Engineer: The target is a bacterial four helix bundle protein.

Target sequence: MVRQPQHFPLWRDANRLLLAIEQAMRDFPRYHKYTLGTDLRRQAMAICQLVRRAAPRGDDQVARVTQLVEAVDDLKLQIQLGKELQAFQSFKHFQAISELVVAVGKQSGGWRTLVPGLACPV

Starting binder: MPEEFDDSRLSFDQLFELIAAFAIYKERREGGESPESIERALAEFERLARRYLGSDEEIEAFFRELEQ

Co-folded model of the target and the binder:
């Protein structure tokens, strides 16, 4: 039986992603900080919460892991917008965030393939 | 005044793909994977970098920036 509740490494990386976003907010331009910056922070926190909520086994697990994967994809779009608006002042902050989004995306995507009863054929 | 690395000629998707490939290489190198596994990751990064950046000078500068 192959069960991979990858939630501890995923939980660690999701929290690191939230912290990396918090660090990047320190030099976000003022007029993006309280709009896009707030959205980025909110999305990263939501990802952490979804990692926790998807961990328990149960009828809801497929839906919650799917929501997590979608939330990570949505965060990537917000990061893209931030990059295109030149809101990330430090390439090093942008790089750290991007690497962590990749790590969280790989782990959540892998988790989705392992959850029994995935009903949606997308 | 020090200038940030200039990535303005890369699309977001190209830049993100390069960062993702480099992150895999870095993870394998630091995680003590086999030399063959590490080399495959580095080769994939180099393949993408050559395709998107076009010159050895640009590739080396980008590698150096990412390595920090």
């Amino acid at each position: 039986m192959v069960r991979q509740p990858q939630h501890f490494p995923l939980w660690r990386d999701a929290n690191r992603l939230l912290l990396a976003i918090e660090q990047a907010m320190r030099d976000f331009p003022r007029y993006h900080k309280y709009t896009l910056g707030t959205d980025l922070r909110r999305q990263a926190m939501a990802i952490c919460q979804l990692v926790r909520r998807a961990a328990p086994r149960g009828d809801d697990q497929v839906a919650r892991v799917t929501q997590l994967v979608e939330a990570v994809d949505d965060l990537k779009l917000q990061i893209q917008l931030g990059k295109e608006l030149q809101a990330f002042q430090s390439f090093k902050h942008f790089q750290a965030i991007s690497e962590l989004v990749v790590a969280v995306g790989k782990q959540s995507g892998g988790w989705r393939t392992l959850v029994p009863g995935l009903a949606c054929p997308v | 005044m020090p200038e940030e690395f200039d990535d303005s000629r890369l699309s977001f998707d190209q830049l993100f793909e390069l960062i993702a490939a480099f992150a895999i290489y870095k993870e394998r190198r630091e995680g003590g994977e086999s030399p063959e596994s590490i080399e495959r990751a580095l080769a994939e990064f180099e393949r993408l970098a050559r395709r998107y950046l076009g010159s050895d000078e640009e590739i080396e500068a980008f590698f150096r920036e990412l390595e920090q």

Analyst: All structures and binding outcomes here are computational predictions, and none has been measured.

Engineer: Would changing the binder's F to W at position 12, K to R at position 26 and L to N at position 66 be expected to raise or lower binding?

Analyst: Lower it sharply, the predictions say. In the starting binder, F12 rests against target I79, Q80, K83 and F94, K26 forms a salt bridge with target E99, and L66 touches target F91 and Q95. The new design has no reliable docked position, and this result alone cannot single out a cause.

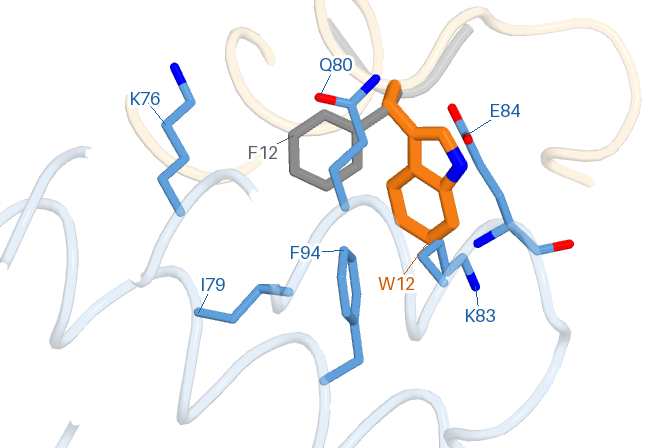
F to W at position 12, overlaid on the earlier pose near target I79, Q80, K83 and F94, with the old side chain gray, the new one orange and target residues blue. Here and below, any dashes link polar atoms that lie close in one sampled model; only those that persist from model to model count as bonds in the text.

Engineer: If E to T at position 4, F to V at position 62 and L to I at position 66 were the only differences, would predicted binding remain the same?

Analyst: No, it is predicted to fall steeply. Loop residue 4 barely reaches the target to begin with. In the binder's third helix, V62 and I66 both lack their predecessors' contact with target F91, though I66 keeps a backbone hydrogen bond to target Q95. Uncovering that aromatic ring may be the cost.

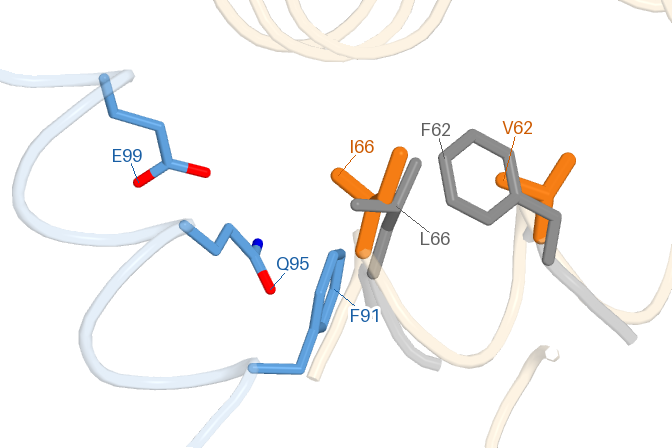
L to I at position 66 and F to V at position 62, with target F91, Q95 and E99.

Engineer: If we introduce only L to F at position 66, should we expect improvement?

Analyst: No, expect a large decline. The leucine fits against target F91 and Q95, whereas the phenylalanine design cannot be placed with confidence. Both side chains are hydrophobic, so shape probably matters here too.

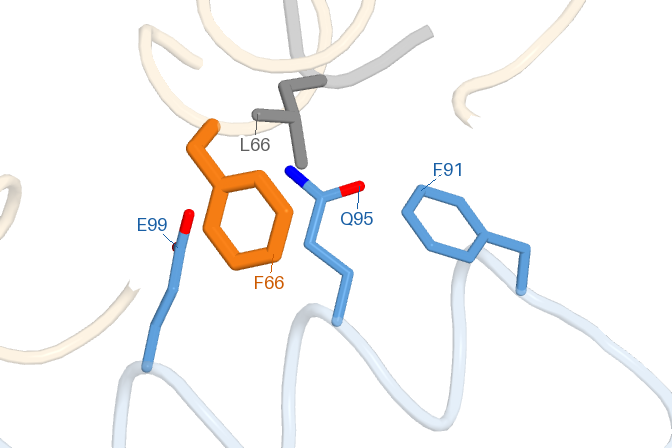
L to F at position 66, with target F91, Q95 and E99.

Engineer: Would F to A at position 16 be expected to raise or lower binding?

Analyst: Lower it greatly, by prediction. F16, in the binder's first helix, lies against target K76, S98 and V102. With alanine, no dependable pose emerges. A methyl group presumably leaves empty much of the space the ring fills.

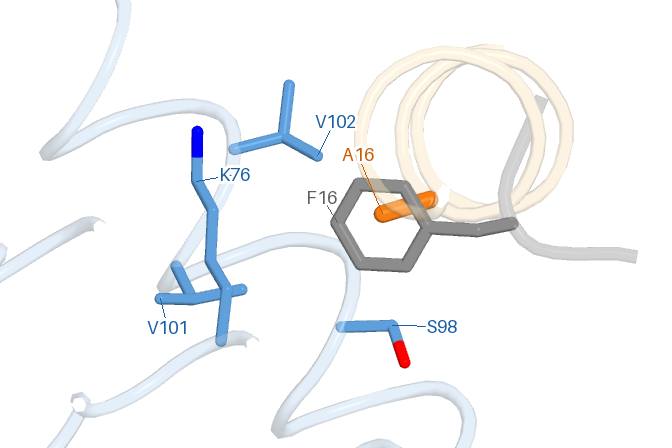
F to A at position 16, with target K76, S98, V101 and V102.

Engineer: With just E to H at position 4, would modelled binding remain the same?

Analyst: Yes, it is expected to stay about level. The glutamate only grazes target Q89 and F91, and histidine makes no lasting contact, so there seems little to lose at this loop position.

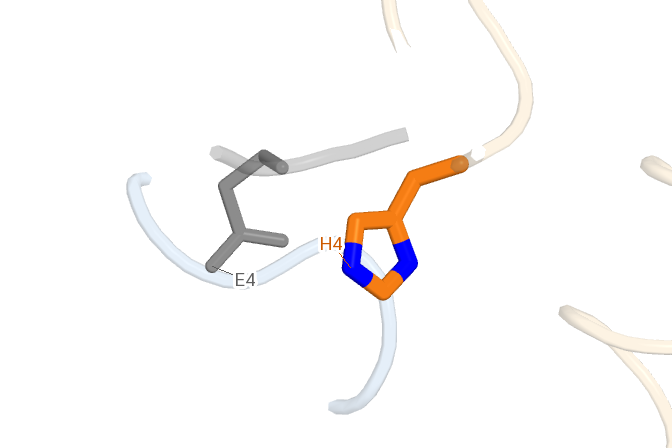
E to H at position 4, with the old binder overlaid on the new pose and no target residue close enough to draw.

Engineer: Should we expect improvement from L to N at position 66 by itself?

Analyst: No, expect a severe decline. Leucine's packing on target F91 and Q95 gives way to an uncertain pose, plausibly because a polar amide is a poor partner for an aromatic face. This change could account for the first design's outcome, so that design says little about W12 or R26.

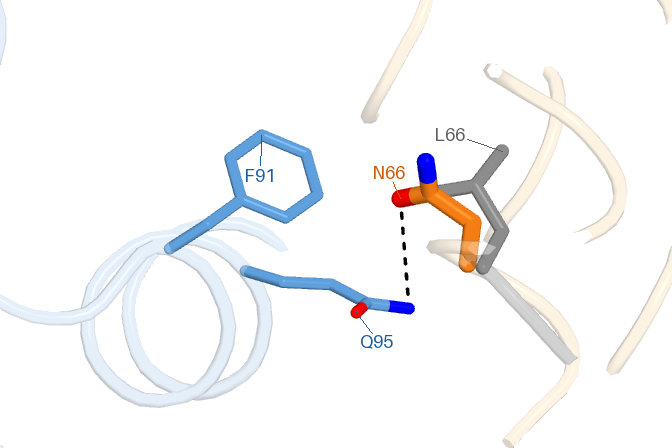
L to N at position 66, with target F91 and Q95.

Engineer: Is D to F at position 7 predicted to raise or lower binding?

Analyst: Lower it, most likely. D7, in the binder's opening loop, pairs with target K83 and touches target F91. Phenylalanine keeps the F91 contact but cannot form the salt bridge. Binder L10 and L15 pick up contacts with K83, which apparently do not replace the charge pair.

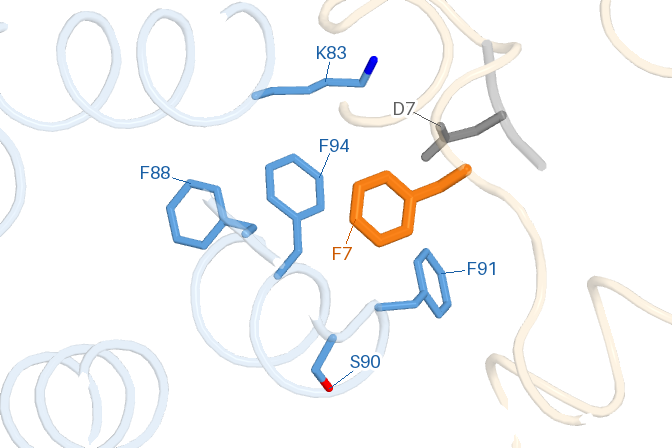
D to F at position 7, with target K83, F91 and F94.

Engineer: If F to H at position 5 were the only difference, would computed binding remain the same?

Analyst: No, it is predicted to decrease. Neither residue holds a steady contact with the target, but binder L15 loses its contact with target F91. The effect may be indirect, perhaps through the loop's shape, and the contacts do not settle it.

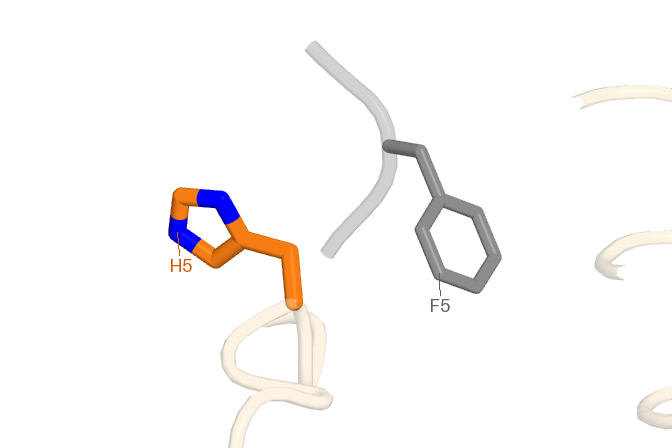
F to H at position 5, with the old binder overlaid on the new pose and no target residue near enough to show.

Engineer: If we introduce F to W at position 16, should we expect the binder to improve?

Analyst: Yes, improvement is expected, and this becomes the running best. Tryptophan keeps the contacts with target K76, S98 and V102 and also reaches I79 and V101. Binder I19 loses touch with target Q95, and binder F62 with target F91. Taken with the alanine result, this suggests a hydrophobic site that rewards a large ring.

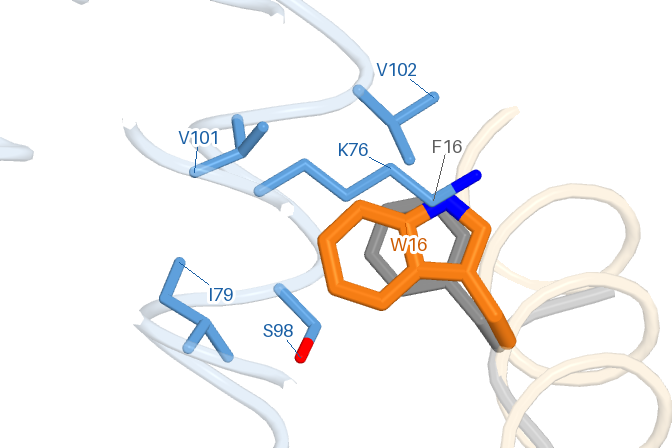
F to W at position 16, with target K76, I79, S98, V101 and V102.

Engineer: On top of W16, would I to L at position 19, K to E at position 26 and L to D at position 66 be expected to raise or lower binding?

Analyst: Lower it heavily, according to the predictions, which give no trustworthy pose. Before the changes, I19 packs against target F94 and S98. E26 would face target E99 with a like charge, and D66 would put a charge beside target F91. Either could hurt, and the part played by L19 is unknown.

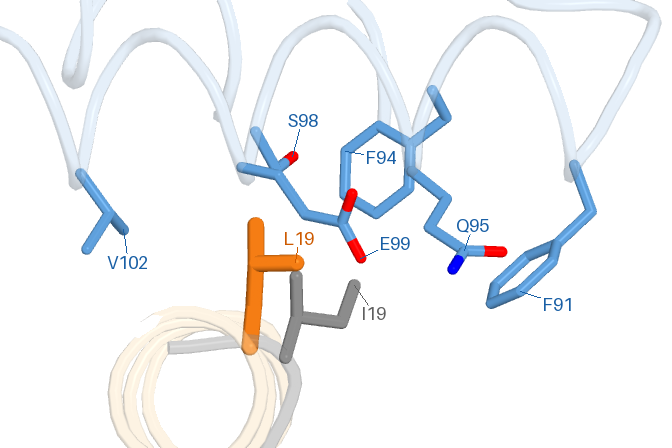
I to L at position 19, overlaid on the earlier pose near target F94, Q95 and S98.

Engineer: With only L to F at position 15, would predicted binding match the running best?

Analyst: No, a large drop is predicted. L15, in the first helix, sits against target F91 and F94, and the phenylalanine design finds no convincing placement. A third rigid ring may not fit there. Extra bulk evidently has different effects at neighbouring positions.

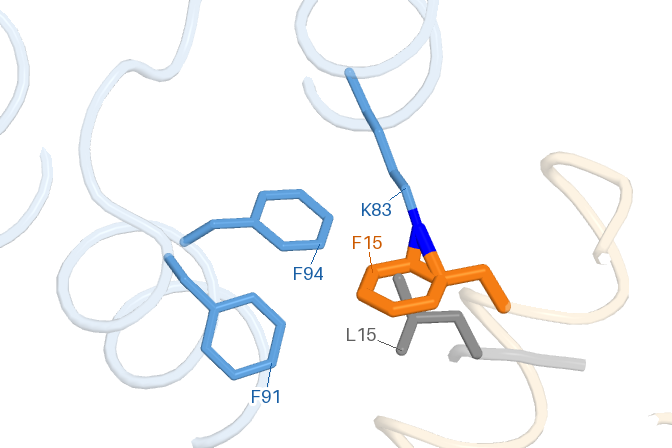
L to F at position 15, with target K83, F91 and F94.

Engineer: Should we expect improvement from E to K at position 65?

Analyst: Yes, a gain is expected, and K65 joins W16 in the running best. Both side chains at this third-helix position touch target F91. A backbone hydrogen bond to target K92 disappears, while binder D7 regains contact with F91. Lysine's long carbon chain can lie well against a ring, but these contacts do not clearly explain the gain.

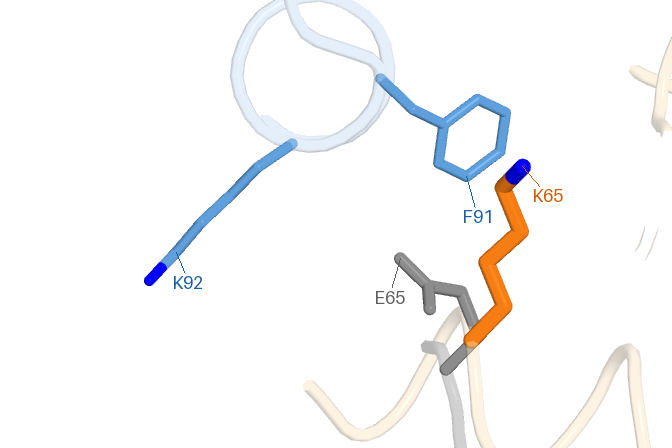
E to K at position 65, with target F91 and K92.

Engineer: Are E to G at position 3, D to L at position 7 and K to R at position 26 together predicted to raise or lower binding?

Analyst: Lower it substantially, in the predictions. Position 3 has no stable target contact either way, and R26 preserves the salt bridge to target E99. L7 still touches target F91 but gives up the bridge to target K83, and binder L15 slips off F91. The lost charge pair is a likely contributor, as with F7, though the changes are not separated.

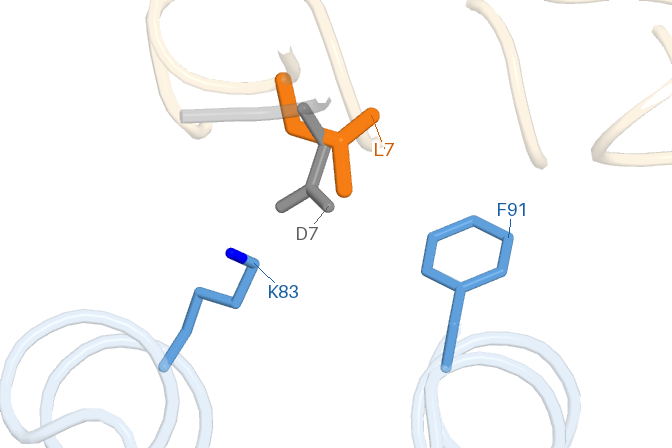
D to L at position 7, with target K83 and F91.

Engineer: With D to E at position 7, A to S at position 23 and E to R at position 27, would modelled binding remain the same?

Analyst: No, it is predicted to increase, and all three carry into the running best. E7 retains the salt bridge to target K83 and the contact with F91. S23 rests against target E99, as alanine does. Where E27 has no steady partner, R27 forms a salt bridge with target D13. That new pair is an appealing explanation, but no change can take the credit alone. Binder L15 loses its F91 contact here too, so that contact appears dispensable.

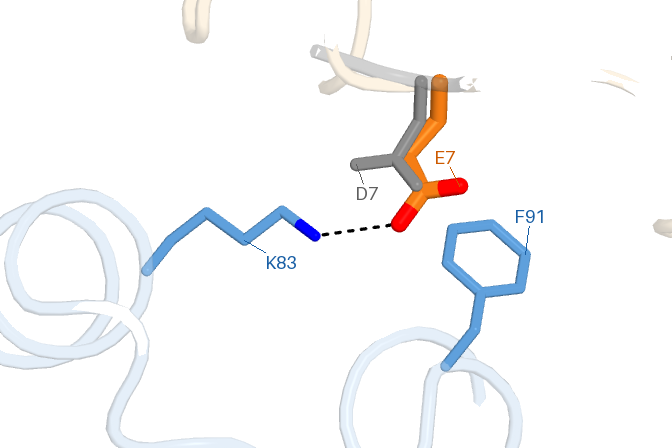
D to E at position 7, with target K83 and F91.

Engineer: If we introduce K to R at position 26 on its own, should we expect the binder to improve?

Analyst: No, expect no meaningful change, so K26 stays. Both residues form the salt bridge to target E99, and binder L15 recovers its contact with target F91 without evident benefit. Either positive side chain seems to serve.

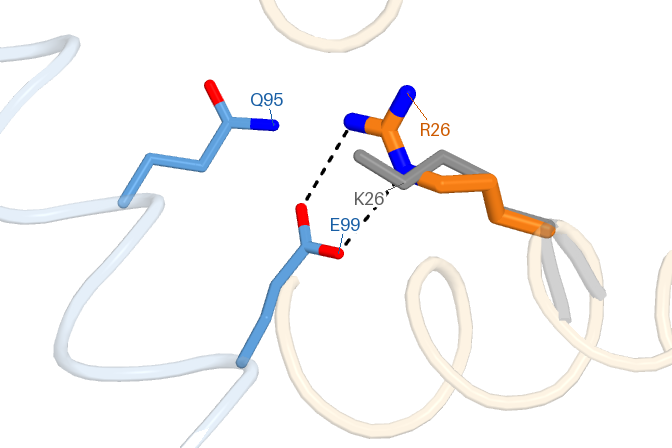
K to R at position 26, with target Q95 and E99.

Engineer: In the present running best, would L to F at position 66 be expected to raise or lower binding?

Analyst: Lower it markedly, as predicted for the starting binder too. This time F66 keeps leucine's contacts with target F91 and Q95, including the backbone hydrogen bond. Elsewhere, binder W16 loses target V102 and gains a hydrogen bond to target S98, while binder I19 picks up target E99. The larger ring may shift how the binder sits, though the contacts hardly explain so large a fall.

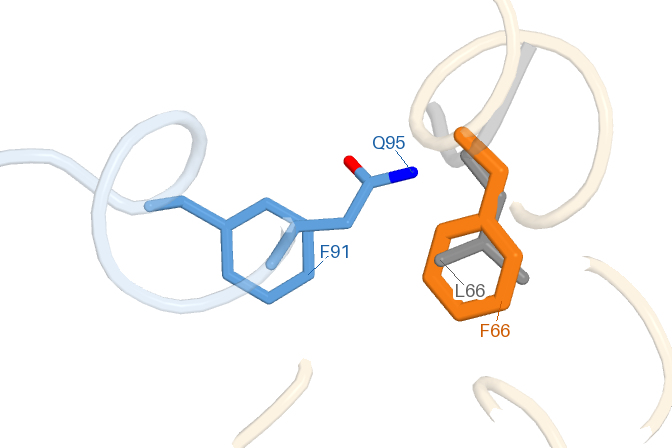
L to F at position 66, with target F91 and Q95.

Engineer: Which design is best overall?

Analyst: The one carrying E7, W16, S23, R27 and K65, which has a confidently modelled interface and is predicted to bind far better than the start.

Final binder: MPEEFDESRLSFDQLWELIAAFSIYKRRREGGESPESIERALAEFERLARRYLGSDEEIEAFFRKLEQ

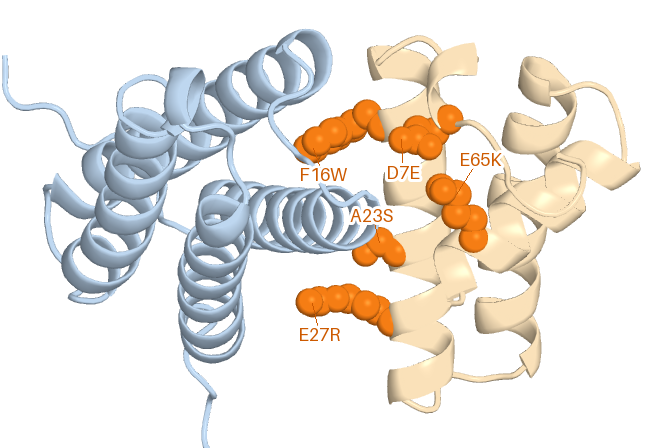
The final complex, with the target pale blue, the binder pale orange and side chains that differ from the start as orange spheres.

Engineer: What does this target want from a binder?

Analyst: The predictions favor a closely fitted hydrophobic core. Binder position 16 does best with a large aromatic, tryptophan, spanning target K76, I79, S98, V101 and V102. Binder F12, L15 and I19 gather around target F94, although positions 12 and 19 are never changed alone. Leucine at 66 and lysine at 65 are favored against target F91.

Around that core, the predictions favor complementary charges: an acid at binder position 7 for target K83, lysine or arginine at 26 for target E99, and probably arginine at 27 for target D13. They argue against shrinking position 16, placing phenylalanine at 15 or 66, making 66 polar, or trading the acid at 7 for a hydrophobic residue. Even binder F5, with no steady target contact, is better kept than replaced by histidine.